# Recognition of a universal stress protein by a minibinder

The starting design is a 93-residue minibinder that lays a helix and a strand against a universal stress protein family protein from Luteimicrobium subarcticum. Nothing here is measured: the structures and the effects on binding are all computed predictions.

Target sequence: MGVVTVLLAYNDTPQGNAALEVAVDEATRRGTTLALLCLTAQADDGRADSEAAHAASQLPDALAHPPVVFRTHDQVPADAILDAAERIEPELVVLGARRRPDVGMFLLGTTTQRVLLDSPVPVLVVKGTPDA

Starting design: MKKIEIIFDEIKVQLRELDADAKEKFLEILKDDADEIEDFIEEQLKKLKEIKKKDKKEYREKLKDLIIKLINDIINSFDGDLIVYINSIKKLQ

Predicted structure:
Amino acid sequence: MGVVTVLLAYNDTPQGNAALEVAVDEATRRGTTLALLCLTAQADDGRADSEAAHAASQLPDALAHPPVVFRTHDQVPADAILDAAERIEPELVVLGARRRPDVGMFLLGTTTQRVLLDSPVPVLVVKGTPDA
Amino acid sequence: MKKIEIIFDEIKVQLRELDADAKEKFLEILKDDADEIEDFIEEQLKKLKEIKKKDKKEYREKLKDLIIKLINDIINSFDGDLIVYINSIKKLQ
């Protein structure tokens, strides 16, 4: 059964958690699954696994489908996102944009720029809230 | 949450409105500077076409810079989230 997917590039940051909330809403509205890519590379300290478990616990039961995909240690984040998008063929990629608190403006980082420029599908850029 | 979808296809900019209030607010921003923005885009497009004739690599890099600049400006002017699709860069490869 071919399943249409929204792909979320996730990490445990204010913008990453904002992106998770929006991605859940988008997948629900579109009637798709939600695939999570954990941007924190796996290591012996278990941080990536803990982040993935936290994110998964926030998913509605109806969206708990594919296992979490993890960035490998030898991949930079942009490559991990783009490789996942090529393999999964999602309808949409979702990622967060960081607000620089000292400037009060959103500045697109190199990961976001590469994904925007090279993604094979539309990219939803979610604005994180200021650190509250 | 308000969303606007922005599609870059070959140096053309398309807006696809997903939220009527977001589109109206975005168009109000553009109306104040619409002629200046349109003239700026046209001038940049003319410069890019001349570069394309001489150096396709430089053309690609300058086009990427222009697109990223536009997205960065929009994300800071519009108070909602953006859906962005950049088809024109893939076609240049």

The binder's third strand pairs with a target strand, with backbone hydrogen bonds from binder Leu82 to target Val125 and from binder Val84 to target Val123. Alongside, the binder's second helix sets Ile68, Ile71 and Ile75 against a largely hydrophobic target surface that includes Phe106, Leu108, Leu116 and Leu117. The loop joining this helix and strand is hydrogen-bonded to target Lys127, while binder Lys3 forms a salt bridge with target Glu26.

Each mutant is made from, and compared with, the working design, meaning the best design so far. All mutations are in the binder.

## The paired strand and the loop before it

With the starting design as the baseline, p.Ile71Met + p.Asp81Tyr sharply lowers predicted affinity. Before the change, binder Ile71 rests against target Leu108 and Leu116, while binder Asp81 touches target Val126 and hydrogen-bonds to the backbone of target Lys127. Methionine is more flexible than isoleucine, and tyrosine replaces a small carboxylate with a large ring. The mutant cannot be placed reliably on the target, however, so there are no new contacts to show which mutation does the harm.

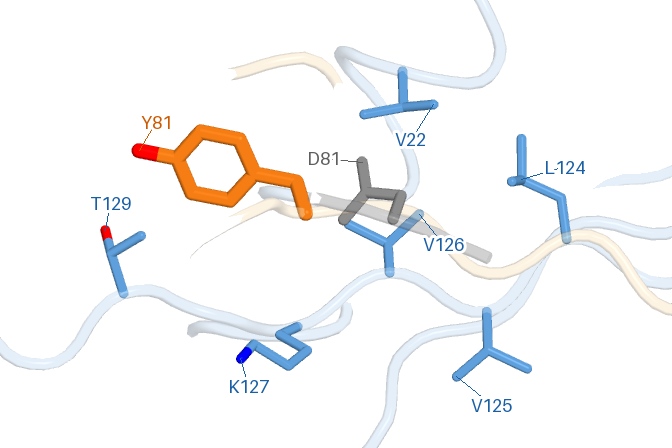
The site of p.Asp81Tyr, with the old side chain in gray, the new one in orange, and target residues including Val22, Val126 and Lys127 in blue. Each close-up shows one of several predicted models, with close polar atoms joined by dashes; the text counts only contacts that most of the models share.

Carrying p.Leu82Ile + p.Lys90Arg, the binder is predicted to bind like the working design. Binder Ile82 keeps the main-chain hydrogen bond to target Val125, and binder Arg90 leans on target Pro120 as the lysine does. Elsewhere, binder Ile75 loses touch with target Phe106. Both substitutions preserve the character of the side chain, which probably explains why so little changes. Neither is kept.

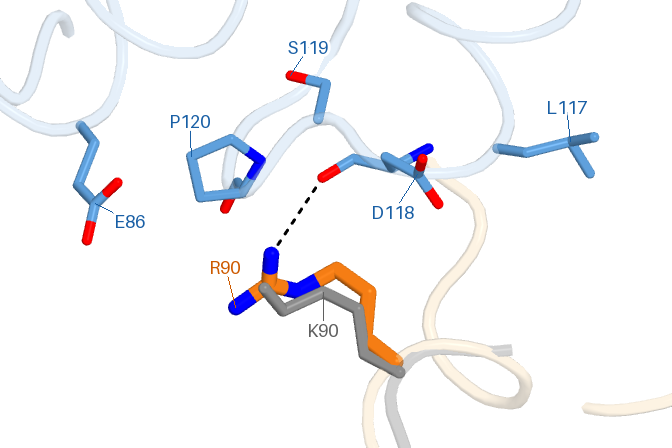
The site of p.Lys90Arg, with target Glu86 and Leu117 through Pro120.

The binder with p.Asp81Pro matches the working design in predicted affinity and is set aside. Proline lacks the carboxylate that bonds to the backbone of target Lys127, and it only grazes target Leu124 and Val125. Binder Lys3 leaves target Glu26 and Leu124. In exchange, binder Leu18 reaches that same leucine, binder Ile75 meets target Leu108, and binder Asn72 gains a hydrogen bond to the backbone of target Phe106. The gains and losses appear to cancel.

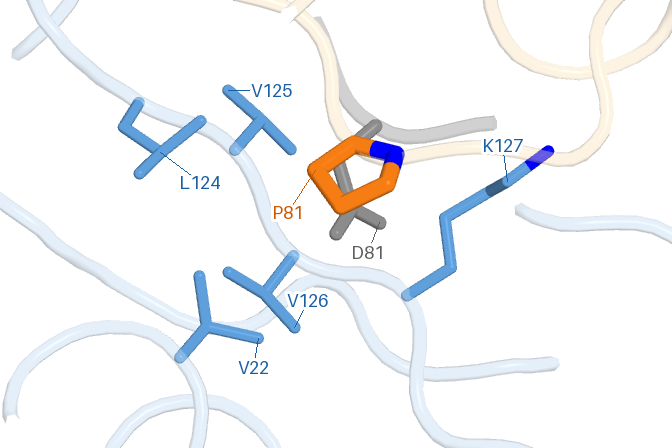
The site of p.Asp81Pro, with target Val22 and Leu124 through Lys127.

For the p.Glu5Lys + p.Leu82Tyr mutant, the modelled interface is far weaker. Binder Glu5 only brushes target Pro122, and its lysine replacement finds no stable partner. Binder Tyr82 lies against target Lys127 and gives up the backbone pairing with target Val125, which passes to binder Val84 as the whole binder shifts. The salt bridge from binder Lys3 also disappears. A bulky ring at position 82 may disturb the alignment of the strands, although this mutant cannot separate that effect from the charge reversal at position 5.

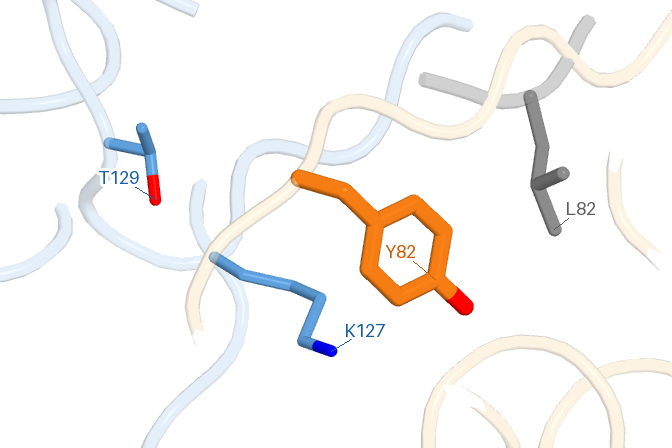
The site of p.Leu82Tyr, with the old binder laid onto the new pose beside target Lys127 and Thr129.

Relative to the working design, p.Asp81Trp is expected to bind worse. The indole touches target Val22 as well as Val126, but the aspartate's hydrogen bond to target Lys127 is gone. Binder Lys3 also loses its packing against target Glu26 and Leu124, and binder Ile75 parts from target Phe106. So large a ring seems to reach the hydrophobic surface only at some cost to the surrounding fit.

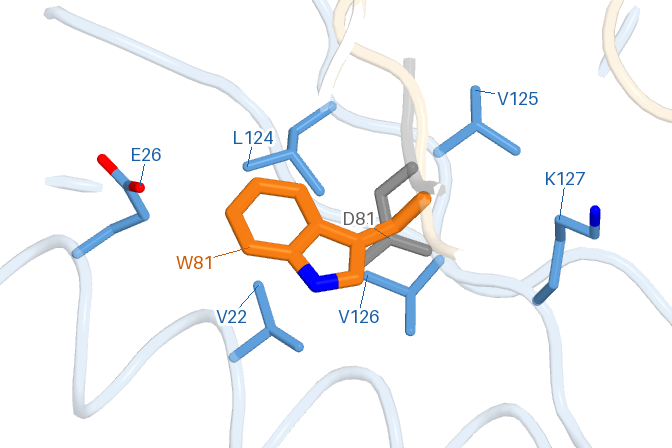
The site of p.Asp81Trp, with target residues including Val22, Glu26, Val126 and Lys127.

## The second helix and its adjoining loop

With the working design as the baseline, p.Asn72Leu leaves predicted affinity about where it is. Binder Asn72 both touches target Leu108 and hydrogen-bonds to its backbone. A leucine side chain cannot make that bond, but it nestles against target Leu107 and Leu108. Added hydrophobic contact plausibly pays for the lost polar one, and the mutation is not adopted.

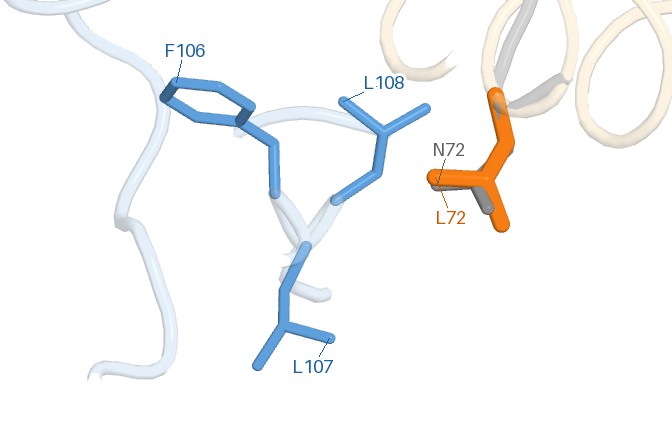
The site of p.Asn72Leu, with target Phe106, Leu107 and Leu108.

Carrying p.Asp81Glu, the binder is computed to bind much like the working design. Glutamate keeps the negative charge on a longer arm. It lies against target Val22, giving up the aspartate's contact with target Val126 and its bond to the Lys127 backbone, while binder Lys3 slips off target Leu124. Aspartate stays in the working design, but its hydrogen bond looks dispensable.

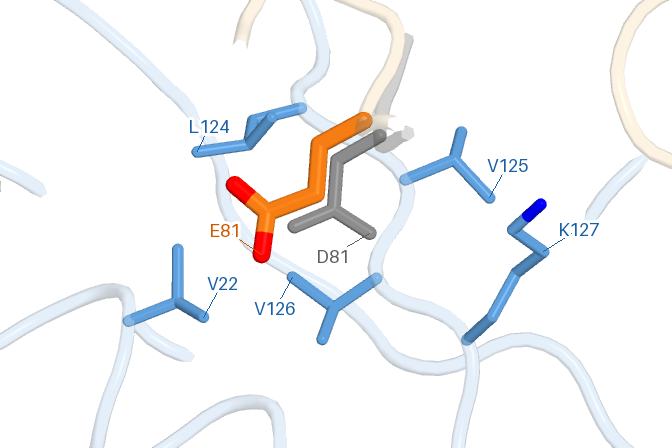
The site of p.Asp81Glu, with target Val22 and Leu124 through Lys127.

The binder with p.Ile75Trp is predicted to match the working design. Where isoleucine touches target Phe106 and Lys127, tryptophan spreads across target Ala97, Leu108, Val125 and Lys127. It keeps the main-chain bond to Lys127 and adds a hydrogen bond to the backbone of target Arg98, while binder Asp79 gains a salt bridge with target Arg99. However, binder Ile71 loses target Leu108, and binder Asn76 loses its hold on target Phe106. The ring apparently gains about as much as its neighbours give up, and it is not retained.

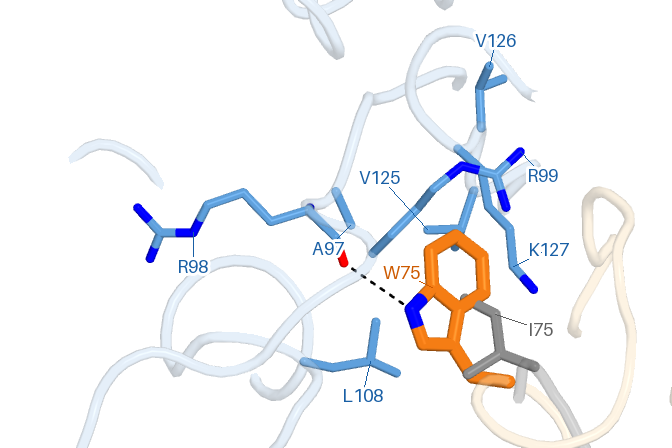
The site of p.Ile75Trp, with target residues including Ala97, Arg98, Leu108, Val125 and Lys127.

For the p.Glu17Leu + p.Ile75Leu mutant, predicted binding improves, and both mutations enter the working design. Binder Leu75 keeps the isoleucine's contacts with target Phe106 and Lys127 and also reaches target Val125. Leucine branches farther from the backbone, which may suit this hydrophobic patch without the bulk of tryptophan.

Binder position 17, on the second strand, has no lasting target contact before or after, but its neighbours change partners. Binder Leu18 settles on target Leu124, and binder Arg16 comes close to the like charge of target Arg30. Elsewhere, binder Ile68 gains target Leu116, and binder Lys3 releases target Glu26 and Leu124. Since neither mutation is tested alone, the credit belongs to the pair.

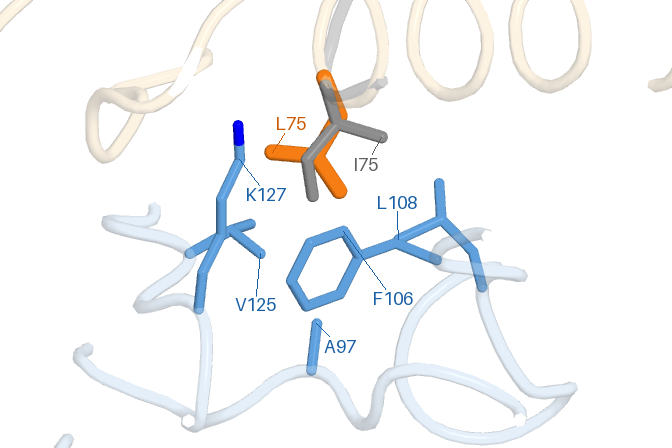
The site of p.Ile75Leu, with target Ala97, Phe106, Leu108, Val125 and Lys127.

Relative to this new working design, p.Asp79Asn is expected to bind about the same. Acid and amide alike only skim target Lys127, which suggests that the charge at this loop position contributes little. Binder Asn72 picks up a contact with target Leu107 without evident benefit, and the mutation is left behind.

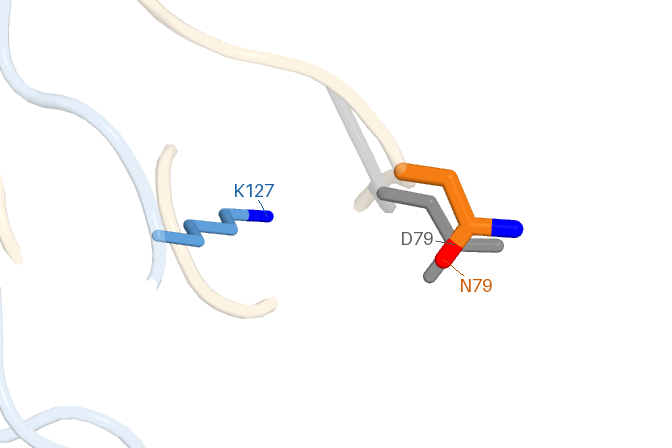
The site of p.Asp79Asn, with target Lys127.

With the working design as the baseline, p.Leu75Asp + p.Ile86Val greatly lowers computed affinity. Binder Asp75 forms a salt bridge with target Lys127 but abandons the leucine's contacts with target Phe106 and Val125. Binder Val86 still touches target Leu117, as the isoleucine does. Hydrophobic packing also thins elsewhere, as binder Leu18, Ile68 and Ile71 lose target Leu124, Leu116 and Leu108, respectively. A salt bridge probably cannot repay the cost of putting a carboxylate among nonpolar groups, though the smaller side chain at position 86 may share the blame.

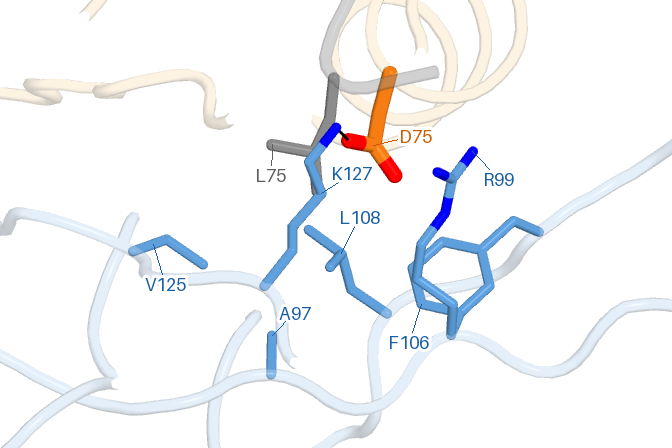
The site of p.Leu75Asp, with target residues including Phe106, Leu108, Val125 and Lys127.

Carrying p.Asp81Pro, the binder is predicted to bind better than the working design, and the proline is carried forward. Its ring now sits against target Val22 and Leu124, replacing the aspartate's contacts with target Val126 and Lys127. Binder Ile86 gains target Leu116 as binder Ile68 loses it, and binder Gly80 gives up its backbone bond to target Lys127.

The same mutation is neutral in the starting design, so its value depends on the background supplied by p.Glu17Leu + p.Ile75Leu. One reading is that the compact, rigid ring now seats properly on the nonpolar surface. Another is that the contacts of binder Lys3, forfeited with the earlier proline, are no longer there to lose.

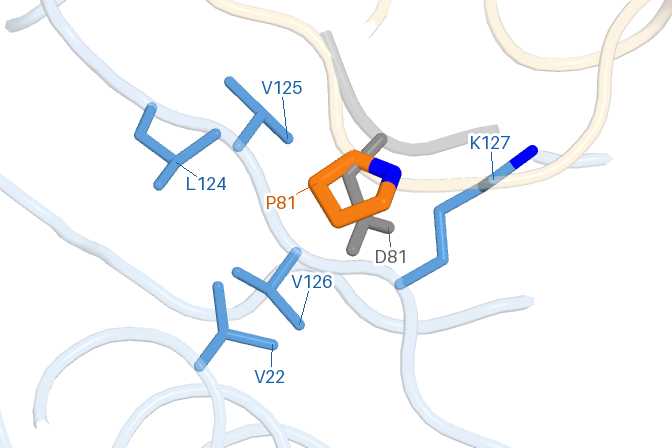
The site of p.Asp81Pro, with target Val22, Leu124, Val125, Val126 and Lys127.

## Behind the contact surface

The binder with p.Gln14Leu + p.Glu38Arg falls far short of the working design in predicted binding. Neither position, on the binder's second strand and first helix respectively, holds a steady contact with the target before or after. Even so, the binder moves: its Leu75 loses target Val125, its Pro81 loses target Val22 and Leu124, and its Ile68 gains target Leu108. Direct contacts do not explain the shift, which may arise within the binder's own fold.

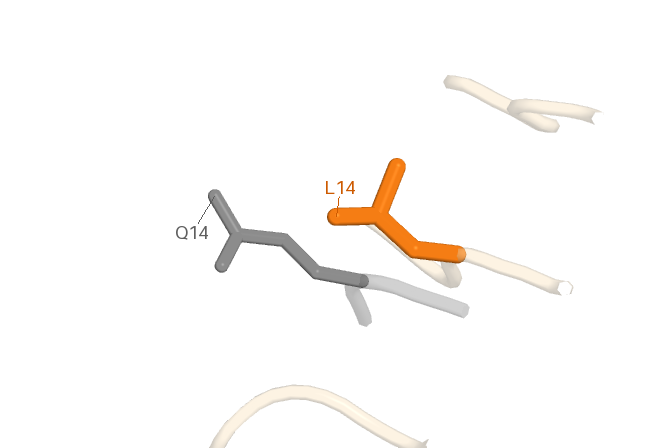
The site of p.Gln14Leu, with no target residue near enough to be drawn.

## The strand pairing and the target loop around Leu108

For the p.Leu82Arg mutant, modelled binding is far worse. The backbone at binder position 82 now pairs with target Lys127 instead of Val125, and binder Val84 takes over target Val125. In this displaced pose, binder Ile83 and Tyr85 find target Val22 and Leu92, but binder Leu18, Leu75 and Pro81 lose target Leu124, Val125 and Val22, respectively. The slip resembles that of the Tyr82 mutant and here follows from a single mutation. A side chain can apparently govern strand alignment even when its residue meets the target through the main chain.

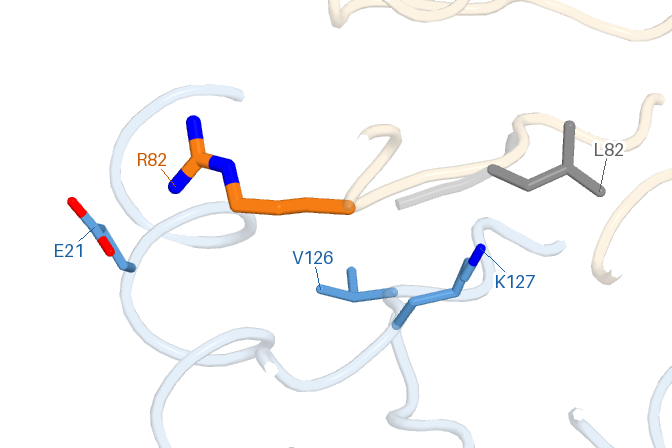
The site of p.Leu82Arg, with the old binder laid onto the new pose beside target Glu21, Val126 and Lys127.

Relative to the working design, p.Asn72Gln + p.Leu82Phe is expected to bind worse. Binder Asn72 at this stage hydrogen-bonds to the backbones of target Phe106 and Leu108. Glutamine keeps only the latter bond, while still touching target Leu107 and Leu108. Binder Phe82 preserves the pairing with target Val125, but the adjacent Pro81 moves from target Val22 and Leu124 to Val126. The aromatic ring may be unseating its neighbour.

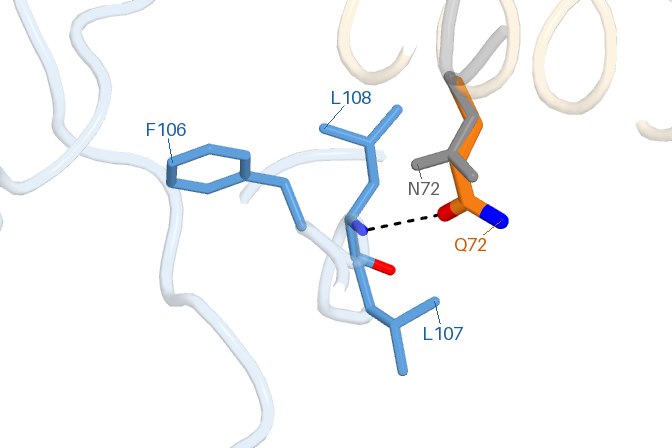
The site of p.Asn72Gln in the double mutant, with target Phe106, Leu107 and Leu108.

With the working design as the baseline, p.Asn72Gln alone leaves predicted affinity essentially unchanged and is not kept. Glutamine again loses the hydrogen bond to target Phe106 and retains the one to target Leu108, but it now lies against Phe106 as well as Leu107 and Leu108. This tolerance points to p.Leu82Phe, alone or in combination with the glutamine, as the likely source of the preceding loss.

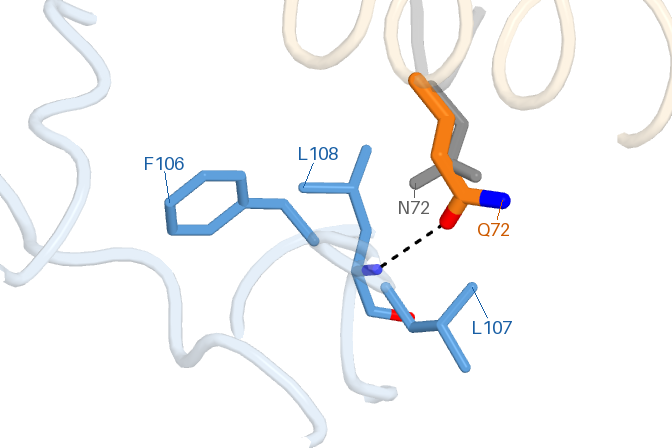
The site of p.Asn72Gln alone, with target Phe106, Leu107 and Leu108.

## The interface as a whole

The best design carries p.Glu17Leu + p.Ile75Leu + p.Asp81Pro. It is predicted to bind far better than the starting design, and its interface is modelled with confidence.

Final design: MKKIEIIFDEIKVQLRLLDADAKEKFLEILKDDADEIEDFIEEQLKKLKEIKKKDKKEYREKLKDLIIKLINDILNSFDGPLIVYINSIKKLQ

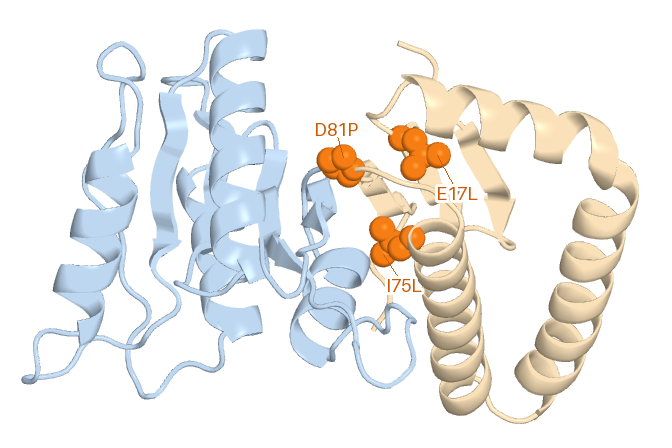
The whole final complex, with the target in pale blue, the binder in pale orange, and the side chains that differ from the start as orange spheres.

The predictions favor a binder that pairs its backbone at positions 82 and 84 with target Val125 and Val123 and covers the adjacent surface with hydrophobic side chains. Binder Ile68, Ile71, Val84 and Ile86 together cover target Leu108, Leu116 and Leu117. Binder Leu18 and Ile83 meet target Leu124, and binder Tyr85 lies on target Val121 and Pro122. Binder Asn72 and Asn76 bond to the backbone of the target loop at Phe106 and Leu108, although position 72 also accepts leucine or glutamine.

Around target Lys127, the favored combination is leucine at binder position 75, introduced together with Leu17, and in that background a proline at 81 facing target Val22 and Leu124. Binder position 82 fares best with leucine or isoleucine. The predictions argue against arginine at 82 and tryptophan at 81 and, on the weaker evidence of double mutants, against aromatic rings at 82, tyrosine at 81 and aspartate at 75. Extra contacts alone promise no gain, and every mutant that shifts the binder's pose is predicted to bind far worse, even when its mutations lie away from the interface.